# Mutating a minibinder against a C40 family peptidase

Target, a C40 family peptidase: MTRAAATVEPPPPPAPVQASAPPPEPTPAAGSPVGAAAVAAAKSQLGTPYVWGGAAPGGFDCSGLTSWAYRQAGLEIPRVAADQTVGRQVSYQELQPGDLVLWSGHAAMYAGDGMIIEAGSPVQMNPVRTENLGMTFRGFWRPTG

Starting minibinder, 73 residues: QKELTEEQYLSIFTELISFTREHKISRKEILKEKDKKKRRRKLRELYKDGRKVSKTFRKYQREYKKFLKRKKQ

Backbone model:
Amino acid sequence: MTRAAATVEPPPPPAPVQASAPPPEPTPAAGSPVGAAAVAAAKSQLGTPYVWGGAAPGGFDCSGLTSWAYRQAGLEIPRVAADQTVGRQVSYQELQPGDLVLWSGHAAMYAGDGMIIEAGSPVQMNPVRTENLGMTFRGFWRPTG
Amino acid sequence: QKELTEEQYLSIFTELISFTREHKISRKEILKEKDKKKRRRKLRELYKDGRKVSKTFRKYQREYKKFLKRKKQ
């Protein structure tokens, strides 16, 4: 009973809903000033430990990092990952820095160049993915609309 | 078929612990919802996701036990 081996390797970029071939990489774009500022704030915290309920420098949980980063950029988003589906839902091809990548129990932020930033253990950057340990993927969301 | 390393298994378990914390926080926030119908729907969705992740966790626990047995042989 080992055929259902899950891979820890970064998943491939998410396919568009309608794609039957490998999806193209997201279009390079600078994004909005608010999204860019949120990414910069999140990047300033690379290496910070994962902390239960953490939402400030010194320790973050997944949605604590994304909400804190957006607060530094002047925008309030909900504290809990499941509620961070705010603003406009975007496609993989539309991803811009600052877009949230959301699951039922995890939150990450698209940082550009096919990468996300997330409070794993520690705050780190990884290739963008849609598969995450059986969690329901909630989509890509742009809080600024 | 690529076999996971021990480090990869431990990383998966760390992520599953992270999920448990987010799930607990989500439950607390949902319980603040005053609209009974909305609250019940959100709780159903939350518990459905929890069951799916639990199934994944149990699968990895079984695979990890087999990994440890092979490593000792």
């Amino acid at each position: 009973m080992t055929r259902a081996a899950a891979t820890v390797e970064p998943p491939p970029p998410p396919a568009p809903v309608q794609a039957s071939a490998p999806p193209p990489e997201p279009t390079p774009a600078a994004g909005s000033p608010v999204g860019a500022a949120a990414v910069a704030a999140a990047k300033s915290q690379l290496g910070t430990p994962y902390v239960w309920g953490g939402a400030a420098p010194g320790g973050f949980d997944c949605s604590g990092l994304t909400s804190w980063a957006y607060r530094q950029a002047g925008l309030e988003i909900p504290r809990v990952a499941a509620d961070q589906t705010v603003g406009r839902q975007v496609s993989y091809q539309e991803l811009q820095p600052g877009d949230l990548v959301l699951w039922s129990g995890h939150a990450a932020m698209y940082a550009g160049d096919g990468m996300i930033i997330e409070a794993g253990s520690p705050v780190q950057m990884n290739p963008v993915r849609t598969e995450n340990l059986g969690m329901t993927f909630r989509g890509f969301w742009r809080p600024t609309g | 078929q690529k076999e996971l390393t021990e480090e990869q298994y431990l990383s998966i378990f760390t992520e599953l612990i992270s999920f448990t914390r987010e799930h607990k926080i989500s439950r607390k926030e949902i319980l603040k919802e005053k609209d009974k119908k909305k609250r019940r729907r959100k709780l159903r969705e939350l518990y459905k996701d929890g069951r799916k992740v639990s199934k994944t966790f149990r699968k990895y626990q079984r695979e990890y036990k087999k990994f440890l047995k092979r490593k000792k042989q």

The target site consists mostly of loops. Binder helix 1 runs past target Tyr50, Trp52, Ser63, Val80 and Gly105, while helix 2 meets target Ser104 and Thr136. Both helices touch target Leu133 and Met135.

All structures and outcomes here come from computation rather than measurement. Each design makes one mutation in the binder and is compared with the baseline, the best design so far.

## 1. E63Y

Q: Could you tell me whether E63Y improves affinity for the target?

A: No, predicted affinity is steady. Neither glutamate nor tyrosine at this helix 2 position keeps a lasting contact with the target. The pose shifts and binder Glu15 meets target His106, but the starting design remains the baseline.

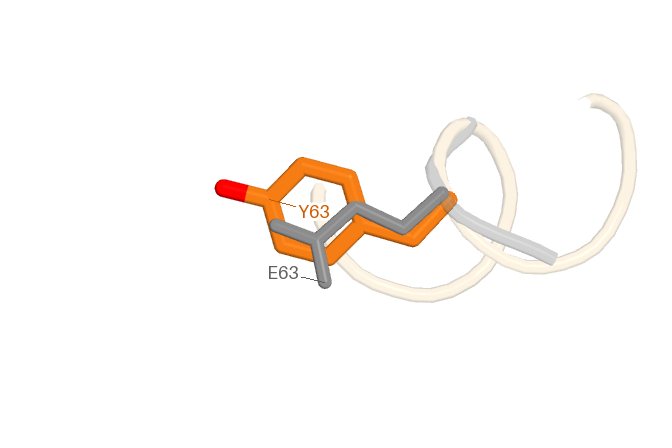
E63Y, with the old binder overlaid on the new pose, shows the old side chain in gray and the new in orange, with no target residue (blue elsewhere) near enough to draw. Here and below, any dashes link polar atoms that lie close in one sampled model; some don't hold up in repeat predictions, and the text doesn't count them.

## 2. Y60F

Q: Does Y60F reduce the binder's affinity?

A: No, it leaves predicted affinity as is. Either ring on helix 2 only grazes target Leu133, so the tyrosine hydroxyl seems to add little. The baseline keeps Tyr60.

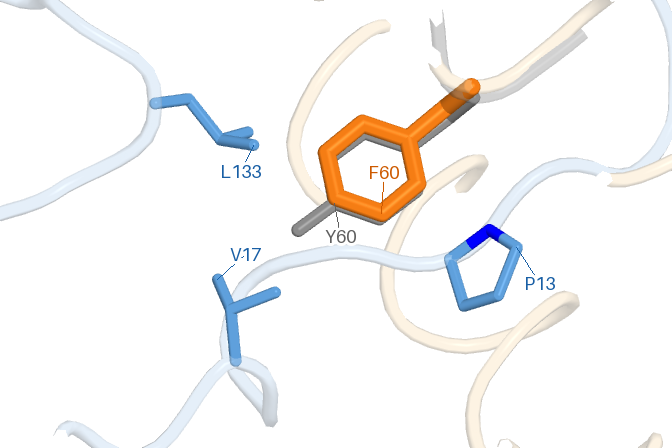
Y60F near target Pro13, Val17 and Leu133, with the old binder overlaid on the new pose.

## 3. S26T

Q: Does S26T weaken or strengthen the association?

A: It is predicted to do neither. Binder Ser26, on helix 1, only brushes target Ala82, whereas threonine, with its extra methyl group, rests against it. The closer fit brings no clear benefit and is not carried forward.

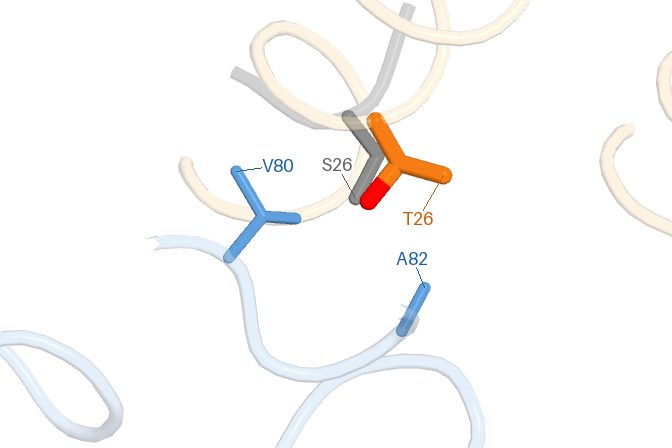
S26T beside target Val80 and Ala82.

## 4. T14A

Q: Does T14A favour or disfavour binding?

A: It favours binding in the model and becomes the baseline. On helix 1, Thr14 hardly reaches target Ser121, while Ala14 sits against target Tyr50. In the shifted pose, binder Ser11 hydrogen-bonds to target Gln124 and the Ser121 backbone, and binder Glu7 meets target Pro122. Binder Lys52 loses its hydrogen bond to target Thr136. Alanine is small and suits helices, which may let this stretch settle closer to the target.

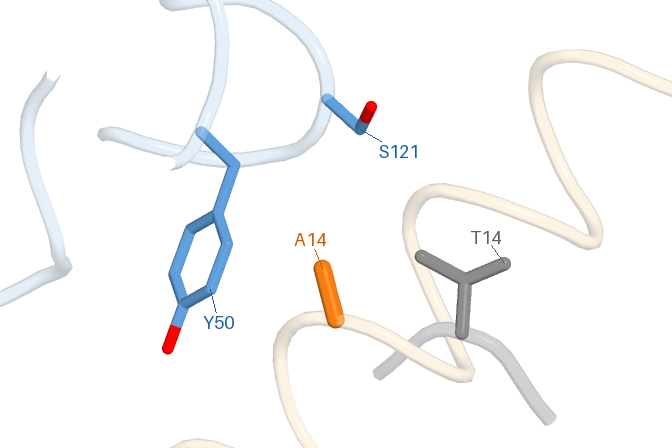
T14A beside target Tyr50 and Ser121.

## 5. E22L

Q: If E22L were made, would binding suffer?

A: Yes, predicted binding would suffer greatly, so binder Glu22 stays. From helix 1, it hydrogen-bonds to target Ser63 and the backbone of Ala81 and Ala82, and lies against target Val80, Ala81 and Gly105. With leucine, the binder cannot be placed reliably. This polar spot probably needs hydrogen-bond acceptors, which a hydrocarbon side chain lacks.

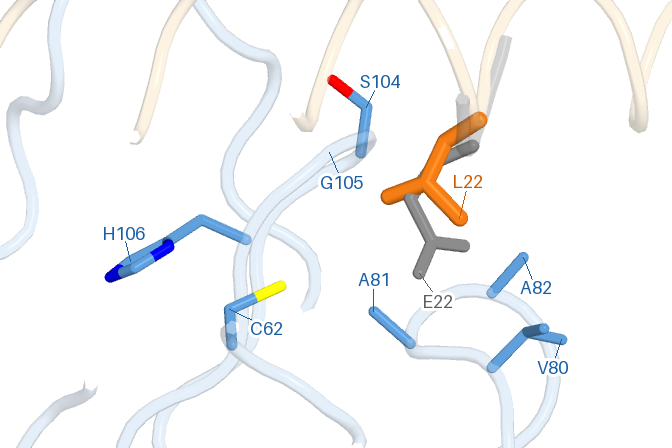
E22L overlaid on the earlier pose, among target Cys62, Val80, Ala81, Ala82 and Gly105.

## 6. I17S

Q: Could you tell me whether I17S improves affinity?

A: Yes, predicted affinity improves greatly, and the baseline becomes T14A+I17S. Binder Ile17, on helix 1, leans on target Trp52, whereas serine lies against target Tyr50. A smaller side chain may fit better beside these rings, though the exchange of contacts alone hardly explains so large a gain.

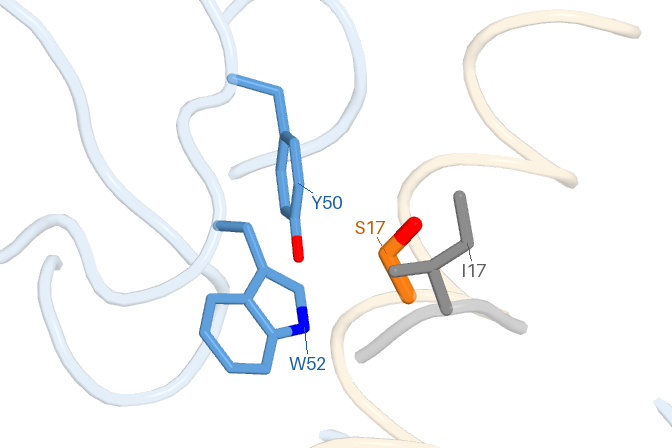
I17S beside target Tyr50 and Trp52.

## 7. E15I

Q: Does E15I reduce the binder's affinity?

A: No, it raises predicted affinity, and the baseline becomes T14A+E15I+I17S. Binder Glu15, on helix 1, forms salt bridges with target Arg3 and Arg129 and a hydrogen bond with target Asn132, but sits near the target's negative Glu118. Isoleucine gives up those polar links and, in a shifted pose, keeps the contacts with target His106 and Leu133. Nonpolar packing and relief from charge repulsion plausibly outweigh the loss.

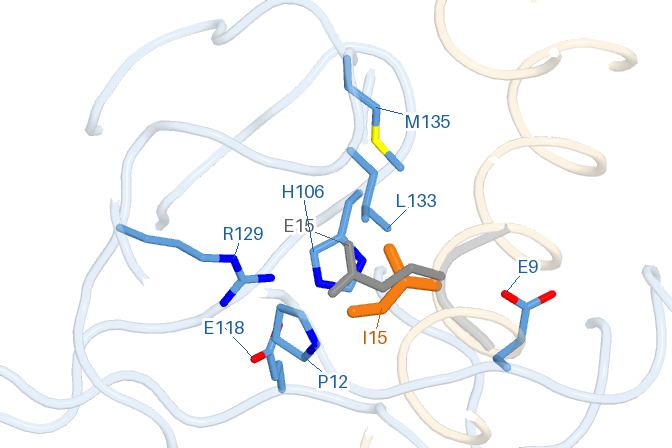
E15I among target His106, Glu118, Arg129 and Leu133, with the old binder overlaid on the new pose.

## 8. A14P

Q: Does A14P weaken or strengthen the association?

A: It weakens the predicted association sharply, so binder Ala14 stays. Alanine touches target Tyr50 and Gly120; proline keeps Gly120 but trades Tyr50 for Ser121. Binder Ser11 also loses its contact with target Gly120 and its hydrogen bond to the target Ser121 backbone. Proline lacks a backbone amide hydrogen and probably distorts helix 1.

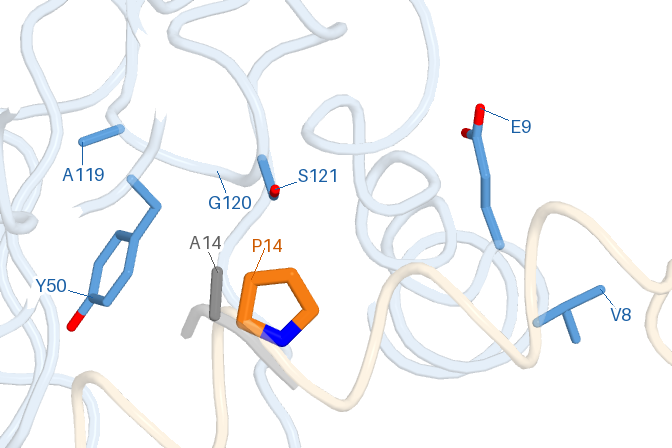
A14P near target Tyr50, Gly120 and Ser121.

## 9. K2R

Q: Does K2R favour or disfavour binding?

A: It does neither in the model, and the baseline is unchanged. This position lies in the binder's opening loop, where neither positively charged side chain has a persistent target partner.

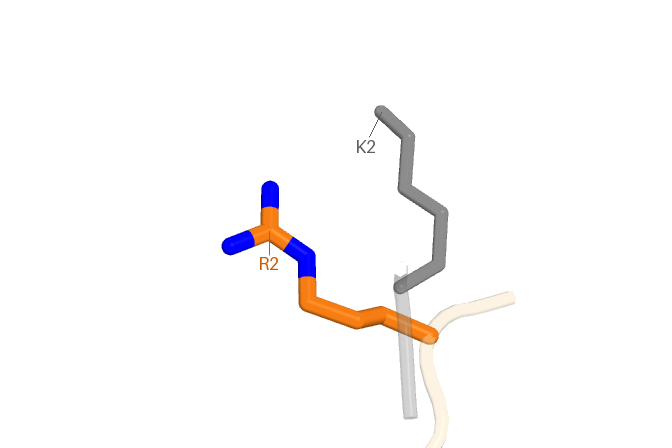
K2R, with the old binder overlaid on the new pose and no target residue near enough to draw.

## 10. T56H

Q: If T56H were made, would binding suffer?

A: No, it would be expected to hold steady. On helix 2, threonine and histidine both rest on target Leu133 and hydrogen-bond to its backbone. The larger residue appears to do the same job, and the baseline keeps Thr56.

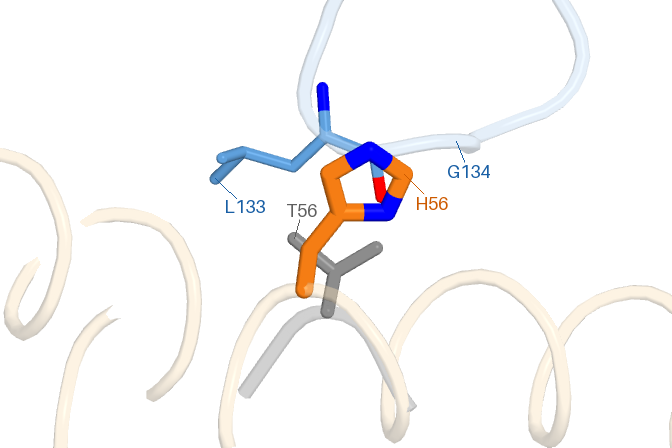
T56H beside target Leu133 and Gly134.

## 11. I15S

Q: Could you tell me whether I15S improves affinity?

A: No, predicted affinity drops steeply, so binder Ile15 stays. Isoleucine nestles against target His106 and Leu133, while the serine design yields no dependable pose. Glutamate also reaches both residues, which suggests that serine is too short to fill this space.

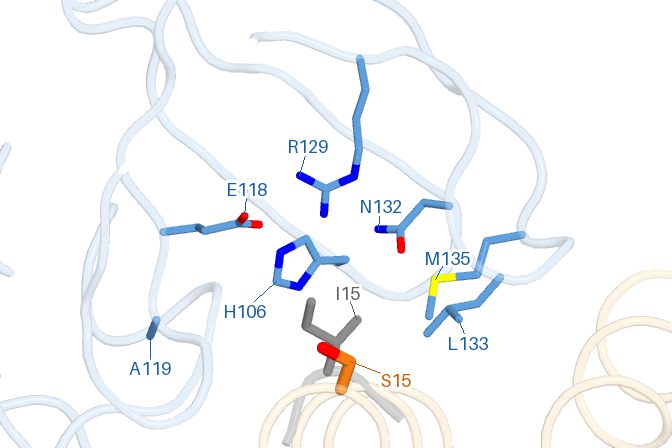
I15S among target His106, Glu118, Asn132 and Leu133.

## 12. S11F

Q: Does S11F reduce the binder's affinity?

A: Yes, it reduces predicted affinity, and binder Ser11 is retained. Serine on helix 1 touches target Gly120 and hydrogen-bonds to target Gln124 and the Ser121 backbone. Phenylalanine contacts target Glu118, Gly120 and Gln124 but cannot make those bonds. The pose also shifts, parting binder Tyr60 from target Leu133. Bulk seems a poor substitute for a well-placed hydroxyl.

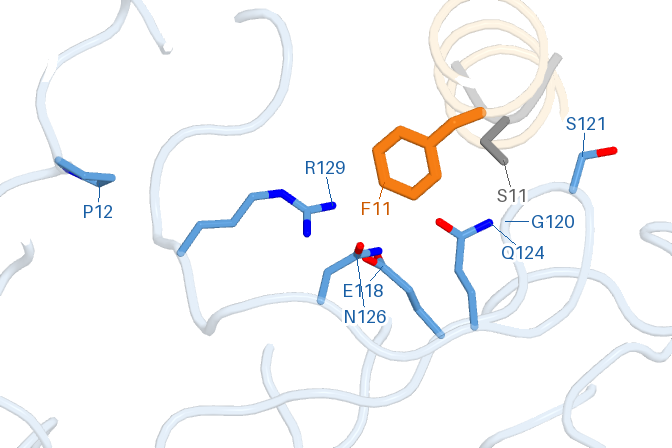
S11F near target Glu118, Gly120, Ser121 and Gln124.

## 13. Y9K

Q: Does Y9K weaken or strengthen the association?

A: It weakens the modelled association, so binder Tyr9 stays. Neither residue at this helix 1 position touches the target consistently, so direct contacts do not explain the result. The effect may be indirect: as the pose shifts, binder Ser11 loses contact with target Gly120, and binder Tyr60 with target Leu133.

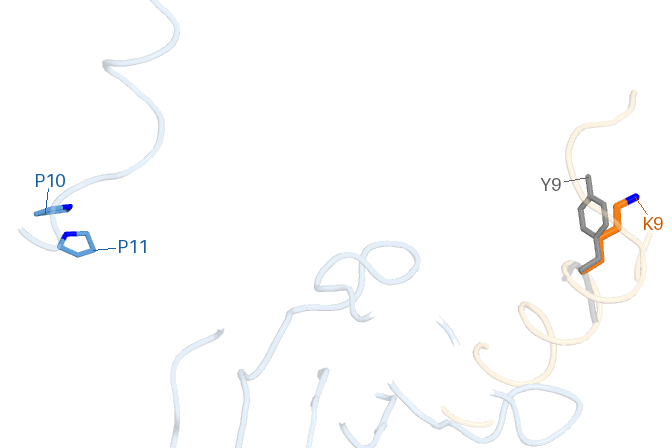
Y9K near target Pro10 and Pro11.

## 14. V53M

Q: Does V53M favour or disfavour binding?

A: It is predicted to do neither. Binder Val53, on helix 2, rests on target Met135, and the longer methionine also reaches target Leu133. Meanwhile, binder Asp49 loses its hydrogen bond to the target Thr136 backbone. Gain and loss may cancel, and the baseline stands.

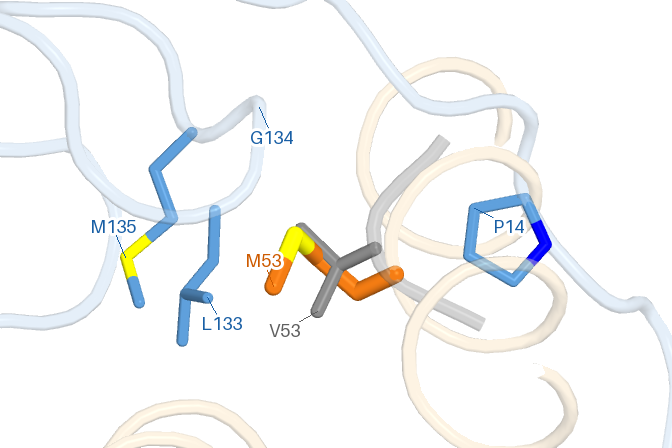
V53M near target Leu133, Gly134 and Met135.

## 15. T20I

Q: If T20I were made, would binding suffer?

A: No, computed binding would hold steady. Both side chains reach from helix 1 to target Trp52, and making that contact more hydrophobic brings no evident advantage. The baseline keeps Thr20.

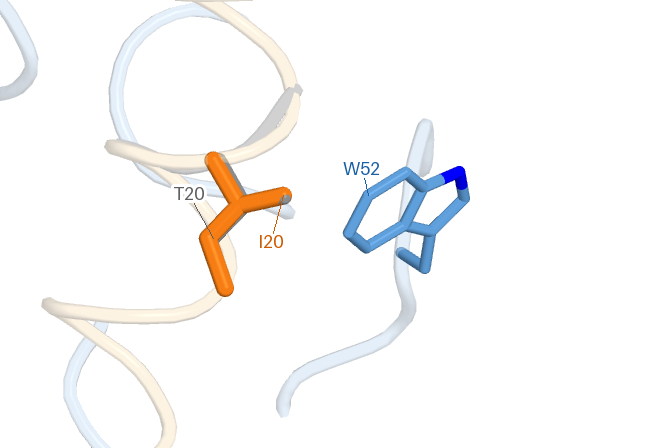
T20I beside target Trp52.

## 16. E7K

Q: Could you tell me whether E7K improves affinity?

A: No, predicted affinity is steady, and the mutation is not kept. Binder Glu7, early in helix 1, lies against target Pro122, while lysine only skims target Ser121, Pro122 and Gln124. Binder Ser11 also loses contact with target Gly120. Neither residue at position 7 forms a salt bridge with the target, which may be why charge reversal is tolerated.

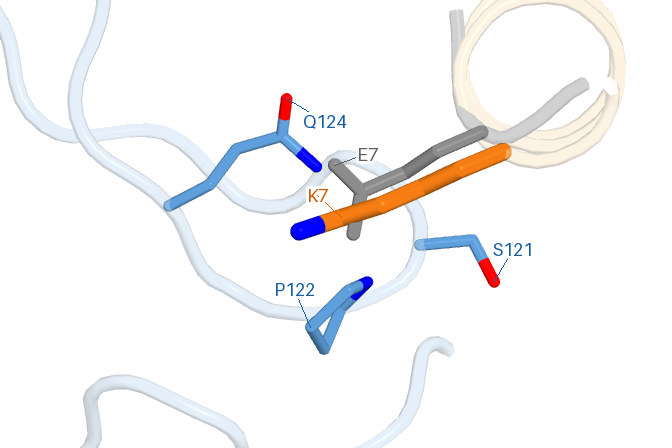
E7K near target Ser121, Pro122 and Gln124.

## 17. S17I

Q: Does S17I reduce the binder's affinity?

A: Yes, restoring isoleucine reduces predicted affinity, so binder Ser17 stays. Isoleucine keeps serine's contact with target Tyr50 and adds target Trp52, but the pose shifts. Binder Ser18 and Phe19 lose hydrogen bonds to the backbone of target Cys62 and Gly105, respectively, and binder Ser11 parts from target Gly120. The extra bulk probably displaces its neighbours, consistent with design 6.

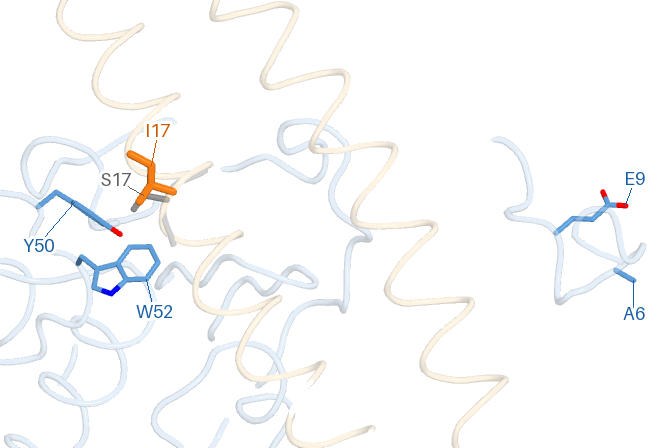
S17I near target Tyr50 and Trp52.

## 18. I12W

Q: Does I12W weaken or strengthen the association?

A: It weakens the predicted association, and binder Ile12 is retained. Both residues reach from helix 1 to target Leu133, and tryptophan adds target Pro14. The contacts alone do not explain the drop, though the shifted pose suggests that the large ring is hard to accommodate.

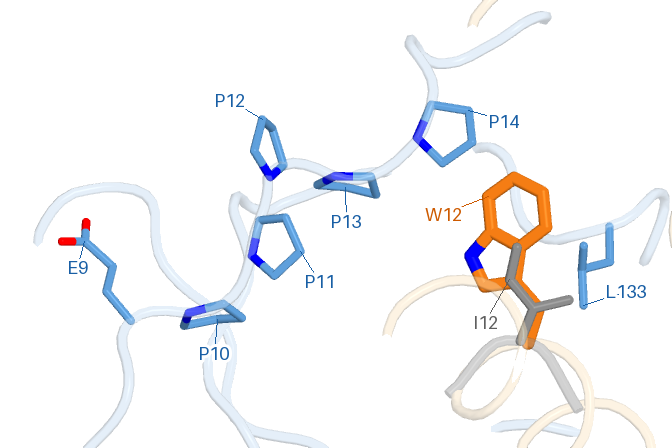
I12W near target Leu133 and the stretch from Glu9 to Pro14.

## The final design

The best design overall is T14A+E15I+I17S. It has a confidently modelled interface and is predicted to bind far better than the start.

Final sequence: QKELTEEQYLSIFAILSSFTREHKISRKEILKEKDKKKRRRKLRELYKDGRKVSKTFRKYQREYKKFLKRKKQ

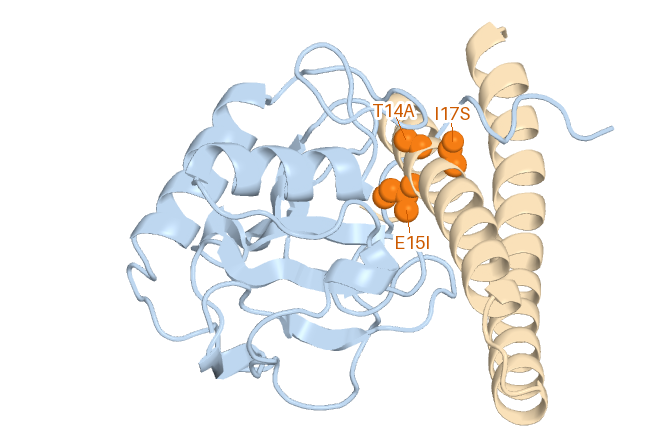
The whole final complex, with the target pale blue, the binder pale orange and the T14A+E15I+I17S side chains as orange spheres.

## What does this target want from a binder?

The predictions favour a helix 1 with small side chains facing target Tyr50 and the Gly120–Ser121 loop: alanine at binder position 14, serine at 17 and a hydrogen-bonding serine at 11. They also favour a substantial nonpolar residue at binder position 15, against target His106 and Leu133, and glutamate at 22, bonding to target Ser63 and the Ala81–Ala82 backbone.

In the final model, binder Ile12, Leu16, Phe19, Val53, Thr56 and Tyr60 cover the target's Leu133 and Met135 patch. Binder Ser18 hydrogen-bonds to target Tyr50, binder Arg21 pairs with target Asp61, and binder Asp49 bonds to target Ser104 and Thr136, though no design tests these three directly. The mutations tried at binder positions 2, 7, 20, 26, 53, 56, 60 and 63 make little predicted difference.

The predictions most strongly disfavour proline at binder position 14, serine at 15 and leucine at 22. They also disfavour lysine at 9 and added bulk at 11, 12 or 17, even where the larger side chain reaches new parts of the target.